The target was a bacterial AraC family transcriptional regulator, possibly a single domain of it.

Target sequence: MRLELLAALDAPRRSAGLLTVTEVLALADAGNVVYDPFSVLISRHLKLGEGNVIYPCVTLTCAPTAELRLGNRNVLHTGTLLAAETGAILVGDGNQFGEGGFTAKANRPGARITLGDGGRYLGGASVFGECSLGSGSQLLGAITVDNCKLAGGAPFSDADPDARAAVLKGSGTARGLVLEVGQVILGNGVFRAEDVKPQAFYHPKVKS

Starting nanobody, numbered sequentially along the chain: EVQLVESGGGLVQAGGSLRLSCVASGIDIEYHPMAWYRQPPGNERDWVATIAADILLYADSVKGRFTVSRDNAKNTLYLQMNSLEPEDTATYYCWDYNEEIWGQGTLVTVSS

A model of the two together, with the target as the first chain:
């Protein structure tokens, strides 16, 4: 590709405060994998770690007065959008986003979204407001999550379902919920605190 | 003509510090990702650090000790090297990803 043509293709990115295509390509020096640098949109103002895998059509945006941090070895599937407009989005390591899409927006006063390590946020889930999604937690399905706290714990593959991090599964809306270790809601519509169950209810314990 | 000129190398004792500079001419580095590489005596060039906009990436061997930065107004890339070790002895080069060019290098020697 001619350097003059590449520079012209980068002009809209510069005017929008985004990384140029060459700047996206340079992220590979720390082992990040970007399958299609022409389809990803990454703000010039964010923190990014190492070894992340970024699928086509991923959007990572951060206003100058906001904070977006993405740690190491996260997998961001097609259609993942993380946008820090007026608050913060803080992501640890080893998370999976977006098989089926994922959206997190910190776009109102007090918005702060924290995701720990090793979580799975799949199936078109979206996260807003003040949320804490602990290490190993899961959002599985088209769930709008607003001002919720999911306790971290052991990963989903742990043999003891009572030790696993909290899970929301299904489709609908979850507002103001607090789930503890080993808890899950399998929901359709409005997710409610009275619908919480132990994960062992759905996943029988392995005899020891 | 596009040129990168490194400076700031020299002899320093272990534990010491140096700041390297890479002055660019013929280009505006604001939207160019840039890197530092080093070539130890008798070895190949090794990646040290990369800067792309506000994203800073470091090789494991220098993480916590070295800091890459730039001053767009002076069209200059910097490498601040602290807690230097004899293993850091090398010729240091800057690299421009857009132009695919190297500077001439600046020698850093760290004595024990």
């Amino acid at each position: 590709m001619r350097l003059e043509l590449l520079a012209a293709l980068d002009a809209p990115r510069r005017s929008a405060g985004l990384l140029t295509v060459t700047e996206v390509l340079a992220l590979a020096d720390a082992g990040n994998v970007v399958y299609d640098p022409f389809s990803v949109l990454i703000s010039r103002h964010l923190k990014l770690g190492e070894g992340n895998v970024i699928y086509p059509c991923v959007t990572l945006t951060c206003a100058p007065t906001a904070e977006l941090r993405l740690g190491n070895r996260n997998v961001l599937h097609t259609g993942t959008l993380l946008a820090a407009e007026t608050g913060a989005i803080l992501v640890g390591d080893g998370n999976q986003f977006g098989e089926g899409g994922f959206t997190a927006k910190a776009n109102r006063p007090g918005a702060r979204i924290t995701l720990g390590d090793g979580g799975r946020y799949l199936g078109g889930a979206s996260v807003f407001g003040e949320c804490s999604l602990g290490s190993g937690s899961q959002l599985l399905g088209a769930i709008t999550v607003d001002n919720c706290k999911l306790a971290g714990g052991a990963p989903f593959s742990d043999a003891d379902p009572d030790a696993r991090a909290a899970v929301l599964k299904g489709s609908g809306t979850a507002r103001g919920l607090v789930l503890e270790v080993g808890q899950v809601i399998l929901g359709n519509g409005v997710f409610r605190a009275e619908d919480v169950k132990p994960q062992a209810f759905y996943h029988p314990k392995v005899k020891s | 003509e596009v040129q990168l000129v490194e400076s700031g190398g020299g002899l320093v004792q272990a534990g010491g510090s140096l700041r390297l500079s890479c002055v660019a001419s013929g280009i505006d580095i604001e939207y160019h990702p840039m890197a530092w590489y080093r070539q130890p005596p008798g070895n190949e060039r090794d990646w040290v650090a990369t800067i792309a906009a506000d994203i800073l990436l470091y090789a494991d061997s220098v993480k916590g000790r070295f800091t890459v930065s730039r001053d767009n107004a002076k069209n200059t890339l910097y490498l601040q090297m602290n807690s230097l070790e004899p293993e850091d002895t090398a010729t240091y080069y800057c690299w421009d990803y857009n132009e695919e060019i190297w500077g001439q290098g600046t020698l850093v020697t760290v004595s024990s």

All structures and effects on binding below are estimates from computer modelling, and none was measured.

## Mutant 1

Y31->F and P33->A, placed in CDR1 of the starting design, left predicted binding about where it was. F31 still packed against target R14 and R44 but lost target T20. The smaller A33 kept target T22 and E23 but no longer reached A26. These peripheral contacts appeared dispensable, and the starting sequence remained the working design.

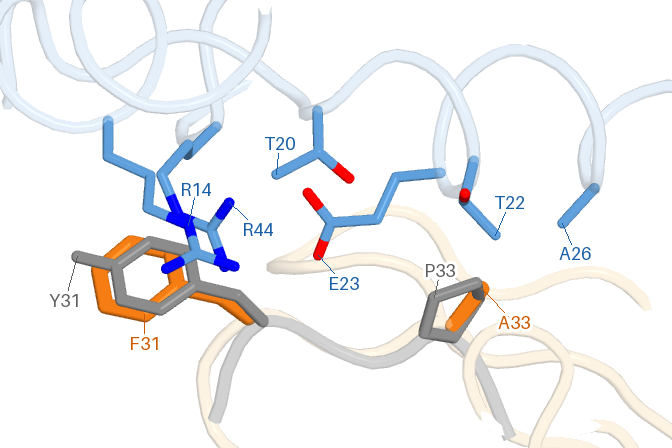
Y31->F and P33->A near target R14, T20, T22, E23, A26 and R44, with old side chains gray, new ones orange and target residues blue. Dashes in these pictures mark polar contacts in a single prediction; some don't hold up in repeat predictions, and the text doesn't count them.

## Mutant 2

Predicted binding after P33->R and T50->M deteriorated sharply. P33 had rested on target helix residues T22, E23 and A26, while T50 in CDR2 had hydrogen-bonded to target D29. No reliable complex emerged. Crowding by the longer side chains and loss of the threonine hydroxyl were both plausible causes.

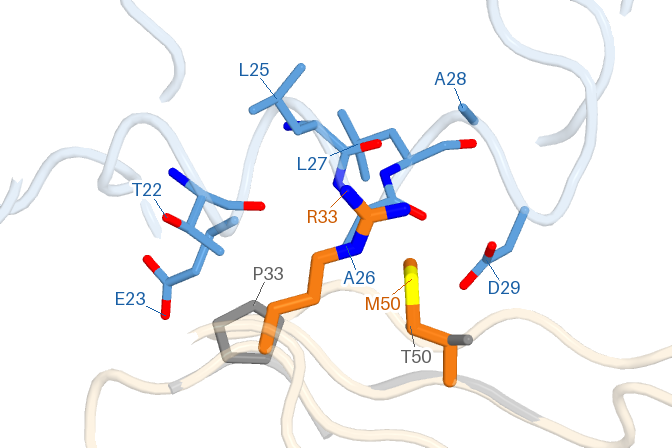
P33->R and T50->M, overlaid on the earlier pose near target T22, E23, A26 and D29.

## Mutant 3

E30->F, D54->S and Y97->L produced much looser predicted binding than the working design. E30 and D54 had held target R44 through backbone hydrogen bonds, and Y97 in CDR3 had packed on target A26 and hydrogen-bonded to D29. Leucine cannot make that side-chain bond, but the uncertain pose prevented singling out any edit.

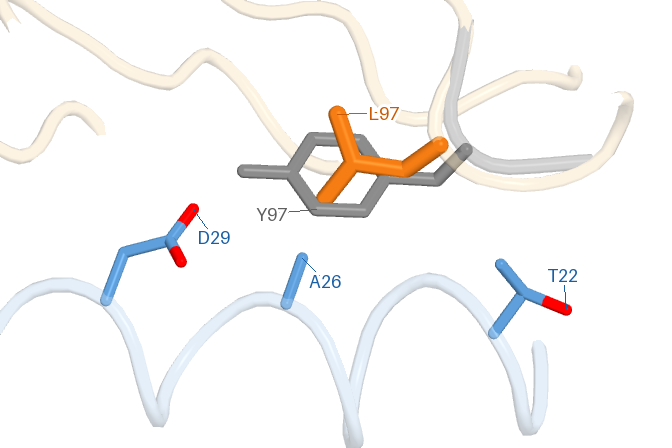
Y97->L, overlaid on the earlier pose beside target T22, A26 and D29.

## Mutant 4

Y31->F with N98->D shifted predicted binding strongly for the worse. F31 retained only target R14. In CDR3, D98 kept the asparagine's packing on target T22 and added a hydrogen bond to it, but binder T50 lost its bond to target D29. The gain apparently did not offset the losses.

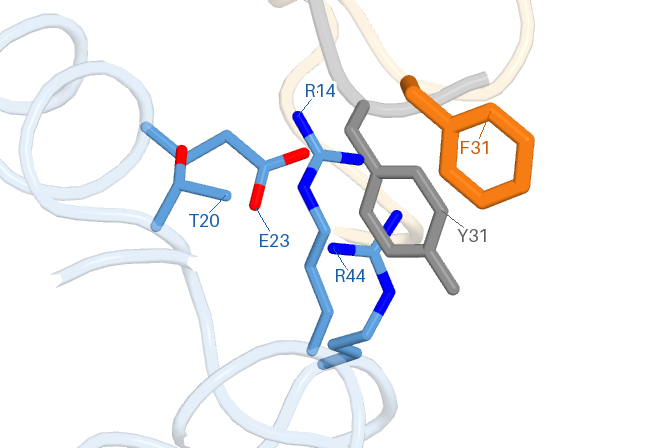
Y31->F beside target R14, T20, E23 and R44.

## Mutant 5

Modelled binding after Y31->F and D54->G deteriorated greatly. Both original residues had engaged target R44, one by packing and one through its backbone. The mutant could not be placed with confidence, so contacts offered no explanation.

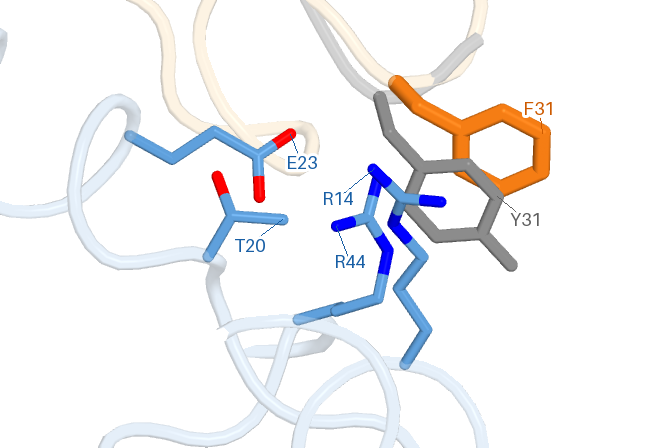
Y31->F, overlaid on the earlier pose near target R14, T20, E23 and R44.

## Mutant 6

D54->G and N98->D gave far weaker predicted binding than the working design. The original residues had contacted target R44 and T22, respectively. Again the pose was unreliable, leaving the cause unresolved.

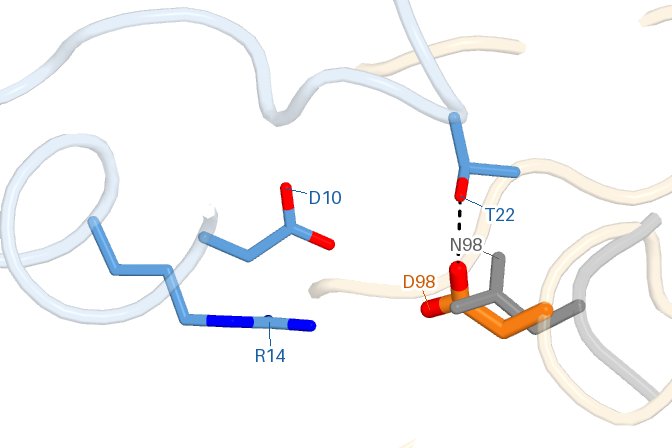
N98->D near target D10, R14 and T22.

## Mutant 7

P33->G, D54->N and L57->V shifted predicted binding unfavorably. G33 only grazed the target helix, and the shorter V57 in CDR2 exchanged target L27 for E50 while keeping A30. N54 preserved the backbone bond to target R44. Binder T50 and A52 gained packing, but the E30 bond to target R44 and both the T50 bond and W47 packing with target D29 disappeared, probably outweighing those gains.

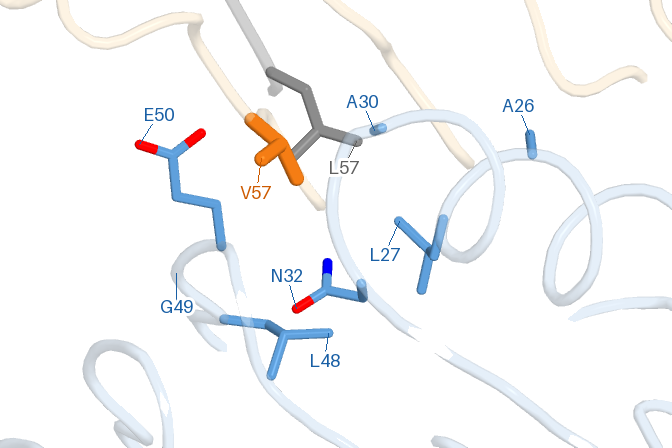
L57->V among target A26, L27, A30 and E50.

## Mutant 8

Predicted binding after P33->K and D54->S fell steeply, and no dependable pose was found. Although target E23 offered an opposite charge nearby, lysine, like arginine earlier, may have been too long for the proline's place against the helix. A contribution from S54, at the backbone contact with target R44, could not be excluded.

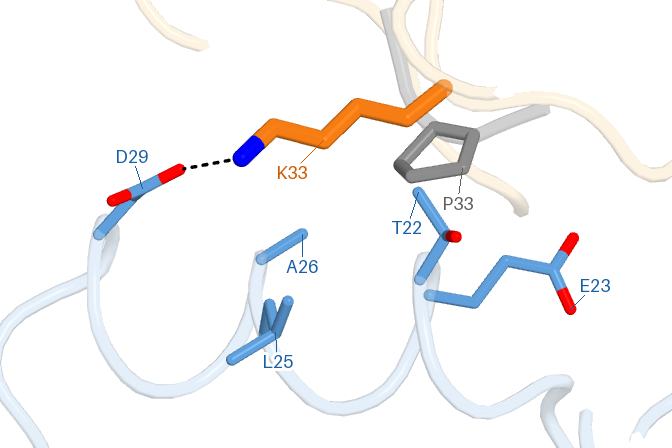
P33->K beside target T22, E23, A26 and D29.

## Mutant 9

H32->V and I55->M produced much looser modelled binding, without a trustworthy pose. H32 in CDR1 had only brushed target E23, whereas I55 in CDR2 had filled a hydrophobic patch of target L27, L46 and L48. Flexible methionine may have fitted there less well than branched isoleucine, though the edits were not separated.

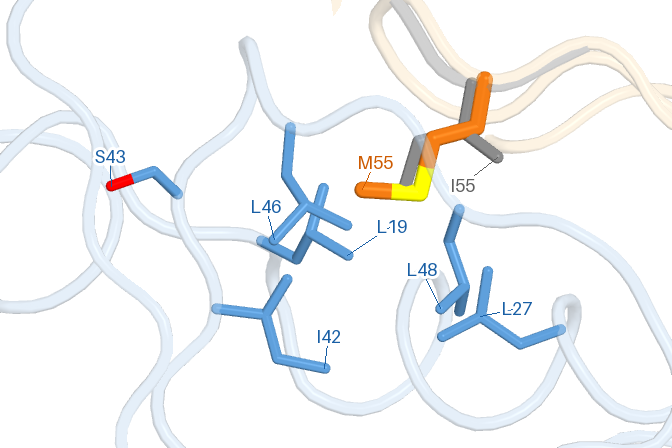
I55->M near target L19, L27, L46 and L48.

## Mutant 10

D28->T and Y31->L moved predicted binding far in the unfavorable direction. Position 28 in CDR1 made no stable target contact before or after. L31 packed on target R14 and formed a backbone hydrogen bond to it, but lost T20 and R44. Binder I55 gained target L19, while E30 lost its bond to target R44. An aromatic ring at 31 may better span the two arginines.

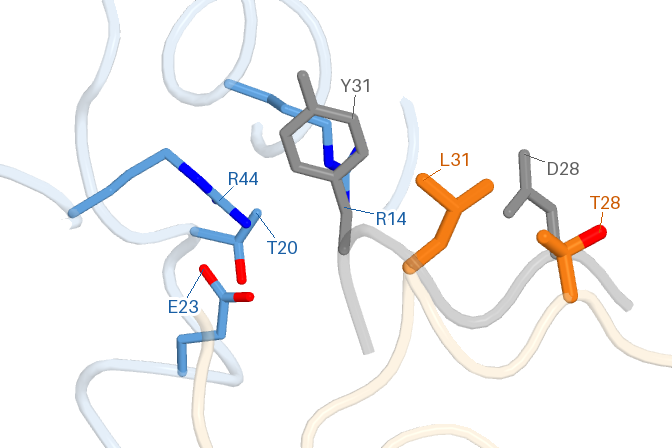
Y31->L and D28->T with target R14, T20, E23 and R44.

## Mutant 11

Computed binding after E30->F and H32->Y deteriorated markedly. The nanobody adopted a different pose in which neither new ring held a steady target contact. The backbone bond from E30 to target R44 was gone, suggesting that this added bulk in CDR1 did not suit the original arrangement.

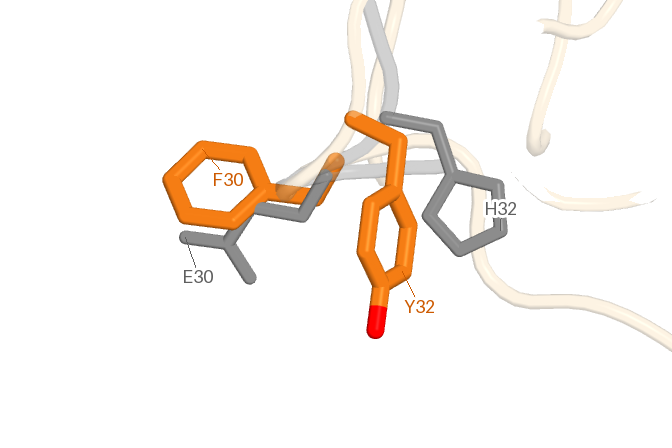
E30->F and H32->Y, with the old binder overlaid on the new pose and no target residue close enough to draw.

## Mutant 12

Y31->F and A53->G produced tighter predicted binding than the working design. F31 packed on target R14 and R44, as in mutant 1. In CDR2, A53 had packed on target R44, whereas G53 formed a backbone hydrogen bond to target E23. Binder D54 also gained packing on target R44 and H45. Removing the methyl group probably let the loop settle closer, although the edit was not tested alone. This became the working design.

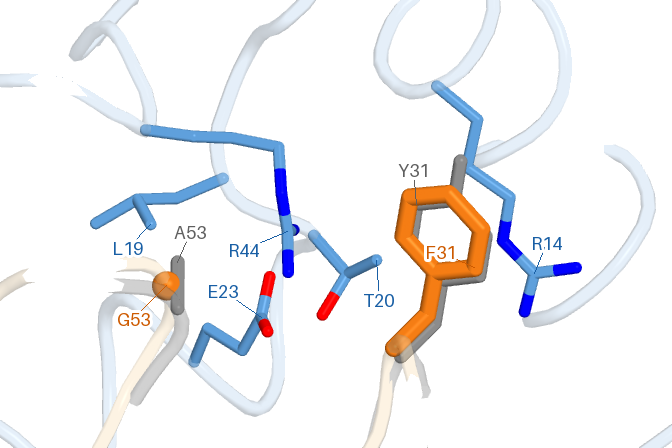
Y31->F and A53->G near target R14, E23 and R44.

## Mutant 13

L57->N and Y97->F, placed in the new working design, shifted predicted binding sharply for the worse. N57 left target L27 and A30 and hydrogen-bonded to the backbone of target N32. F97, lacking the hydroxyl, abandoned target A26 and D29 for G51, V53, R73 and V75. Binder D54 stopped packing on target R44. Removing a hydrophobic anchor and a polar one together apparently displaced the nanobody.

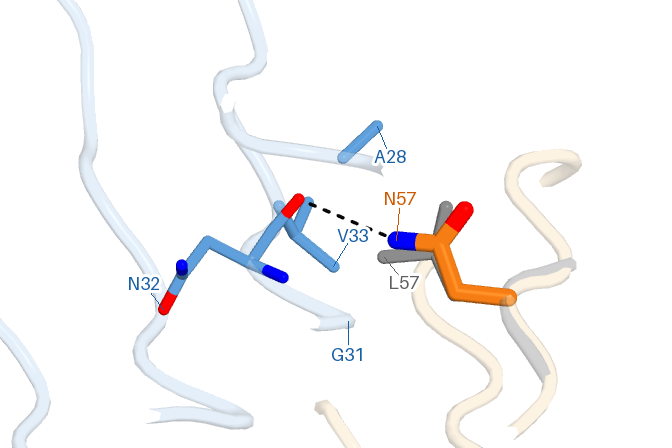
L57->N near target A28, G31, N32 and V33, with the old binder overlaid on the new pose.

## Mutant 14

Predicted binding after P33->D and G53->R deteriorated severely, with no credible pose. Both positions had contacted target E23. Aspartate may have been repelled by that glutamate, and arginine may have crowded the close backbone approach while adding positive charge near target R44.

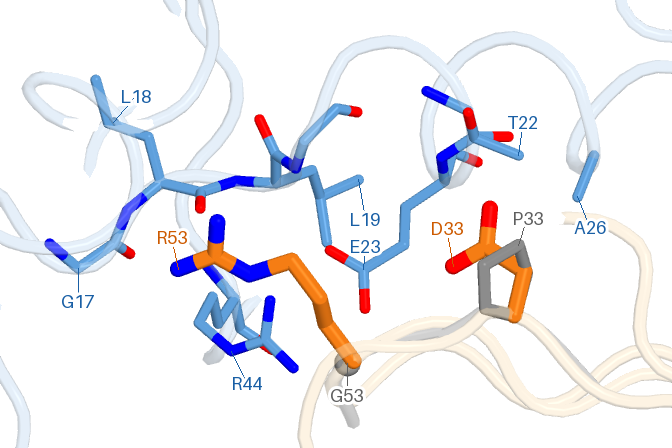
G53->R and P33->D, overlaid on the earlier pose near target T22, E23, A26 and R44.

## Mutant 15

P33->A, Y97->H and N98->D gave tighter modelled binding than the working design. A33 touched only target E23. H97 kept the tyrosine's packing on target A26 and its hydrogen bond to D29, while binder T50 gained packing on D29. D98 still packed on target T22. A smaller ring that could still donate a hydrogen bond may have fitted better, but no edit was isolated. All three were carried forward.

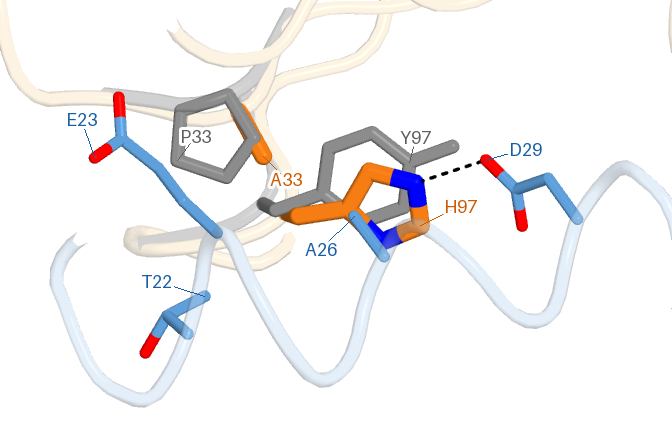
Y97->H and P33->A beside target T22, E23, A26 and D29.

## Mutant 16

D28->T and D54->G shifted predicted binding favorably, and both were retained. T28 remained without a stable target contact. G54 kept the backbone-to-backbone bond with target R44 but gave up the aspartate's packing on R44 and H45 and its hydrogen bond to H45. These contacts did not explain the gain. Both edits had appeared in much poorer mutants, so their effects probably depended on the surrounding sequence.

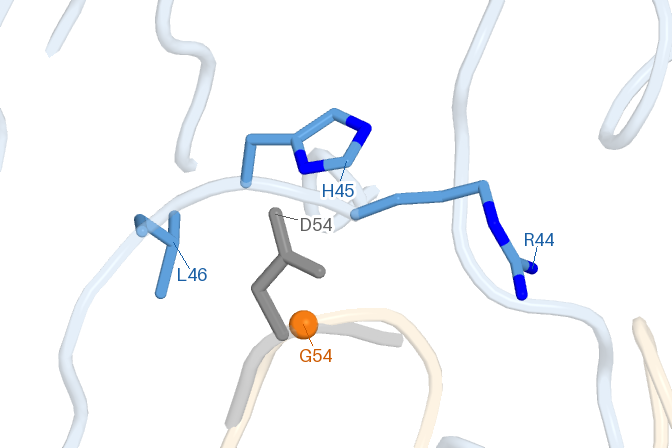
D54->G beside target R44, H45 and L46.

## Final design and target preferences

Mutant 16 was the best overall, with a confidently modelled interface and far stronger predicted binding than the start. It carried D28->T, Y31->F, P33->A, A53->G, D54->G, Y97->H and N98->D.

Final sequence: EVQLVESGGGLVQAGGSLRLSCVASGITIEFHAMAWYRQPPGNERDWVATIAGGILLYADSVKGRFTVSRDNAKNTLYLQMNSLEPEDTATYYCWDHDEEIWGQGTLVTVSS

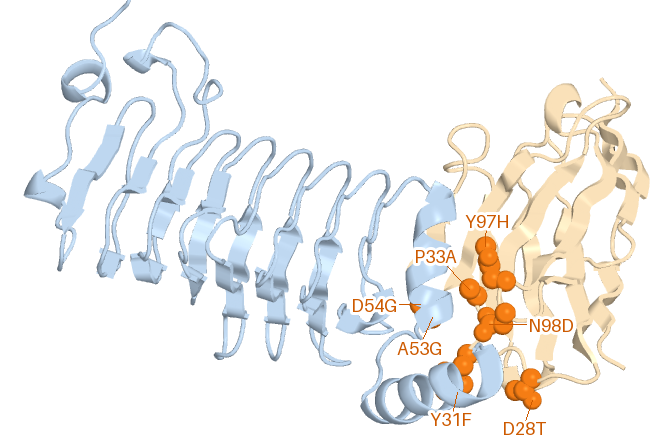
The final complex, with the target pale blue, the binder pale orange and side chains differing from the start as orange spheres.

The predictions favored small residues at binder positions 33, 53 and 54, with backbone hydrogen bonds from G53 to target E23 and from E30 and G54 to target R44. They favored an aromatic ring at 31 against target R14 and R44, and hydrogen-bond donors at 50 and 97 for target D29. Hydrophobic I55 and L57 covered target L27, A30, L46 and L48. Binder D98 rested on target T22, while framework W47 packed on target D29 and A30 and framework K63 formed a salt bridge with target E50.

The predictions disfavored mutants with charged residues at 33, arginine at 53, added rings at 30 and 32, replacements of I55 or L57, or no donor at 50 or 97. Because every mutant combined edits, these preferences were inferences that may hold only in this sequence context.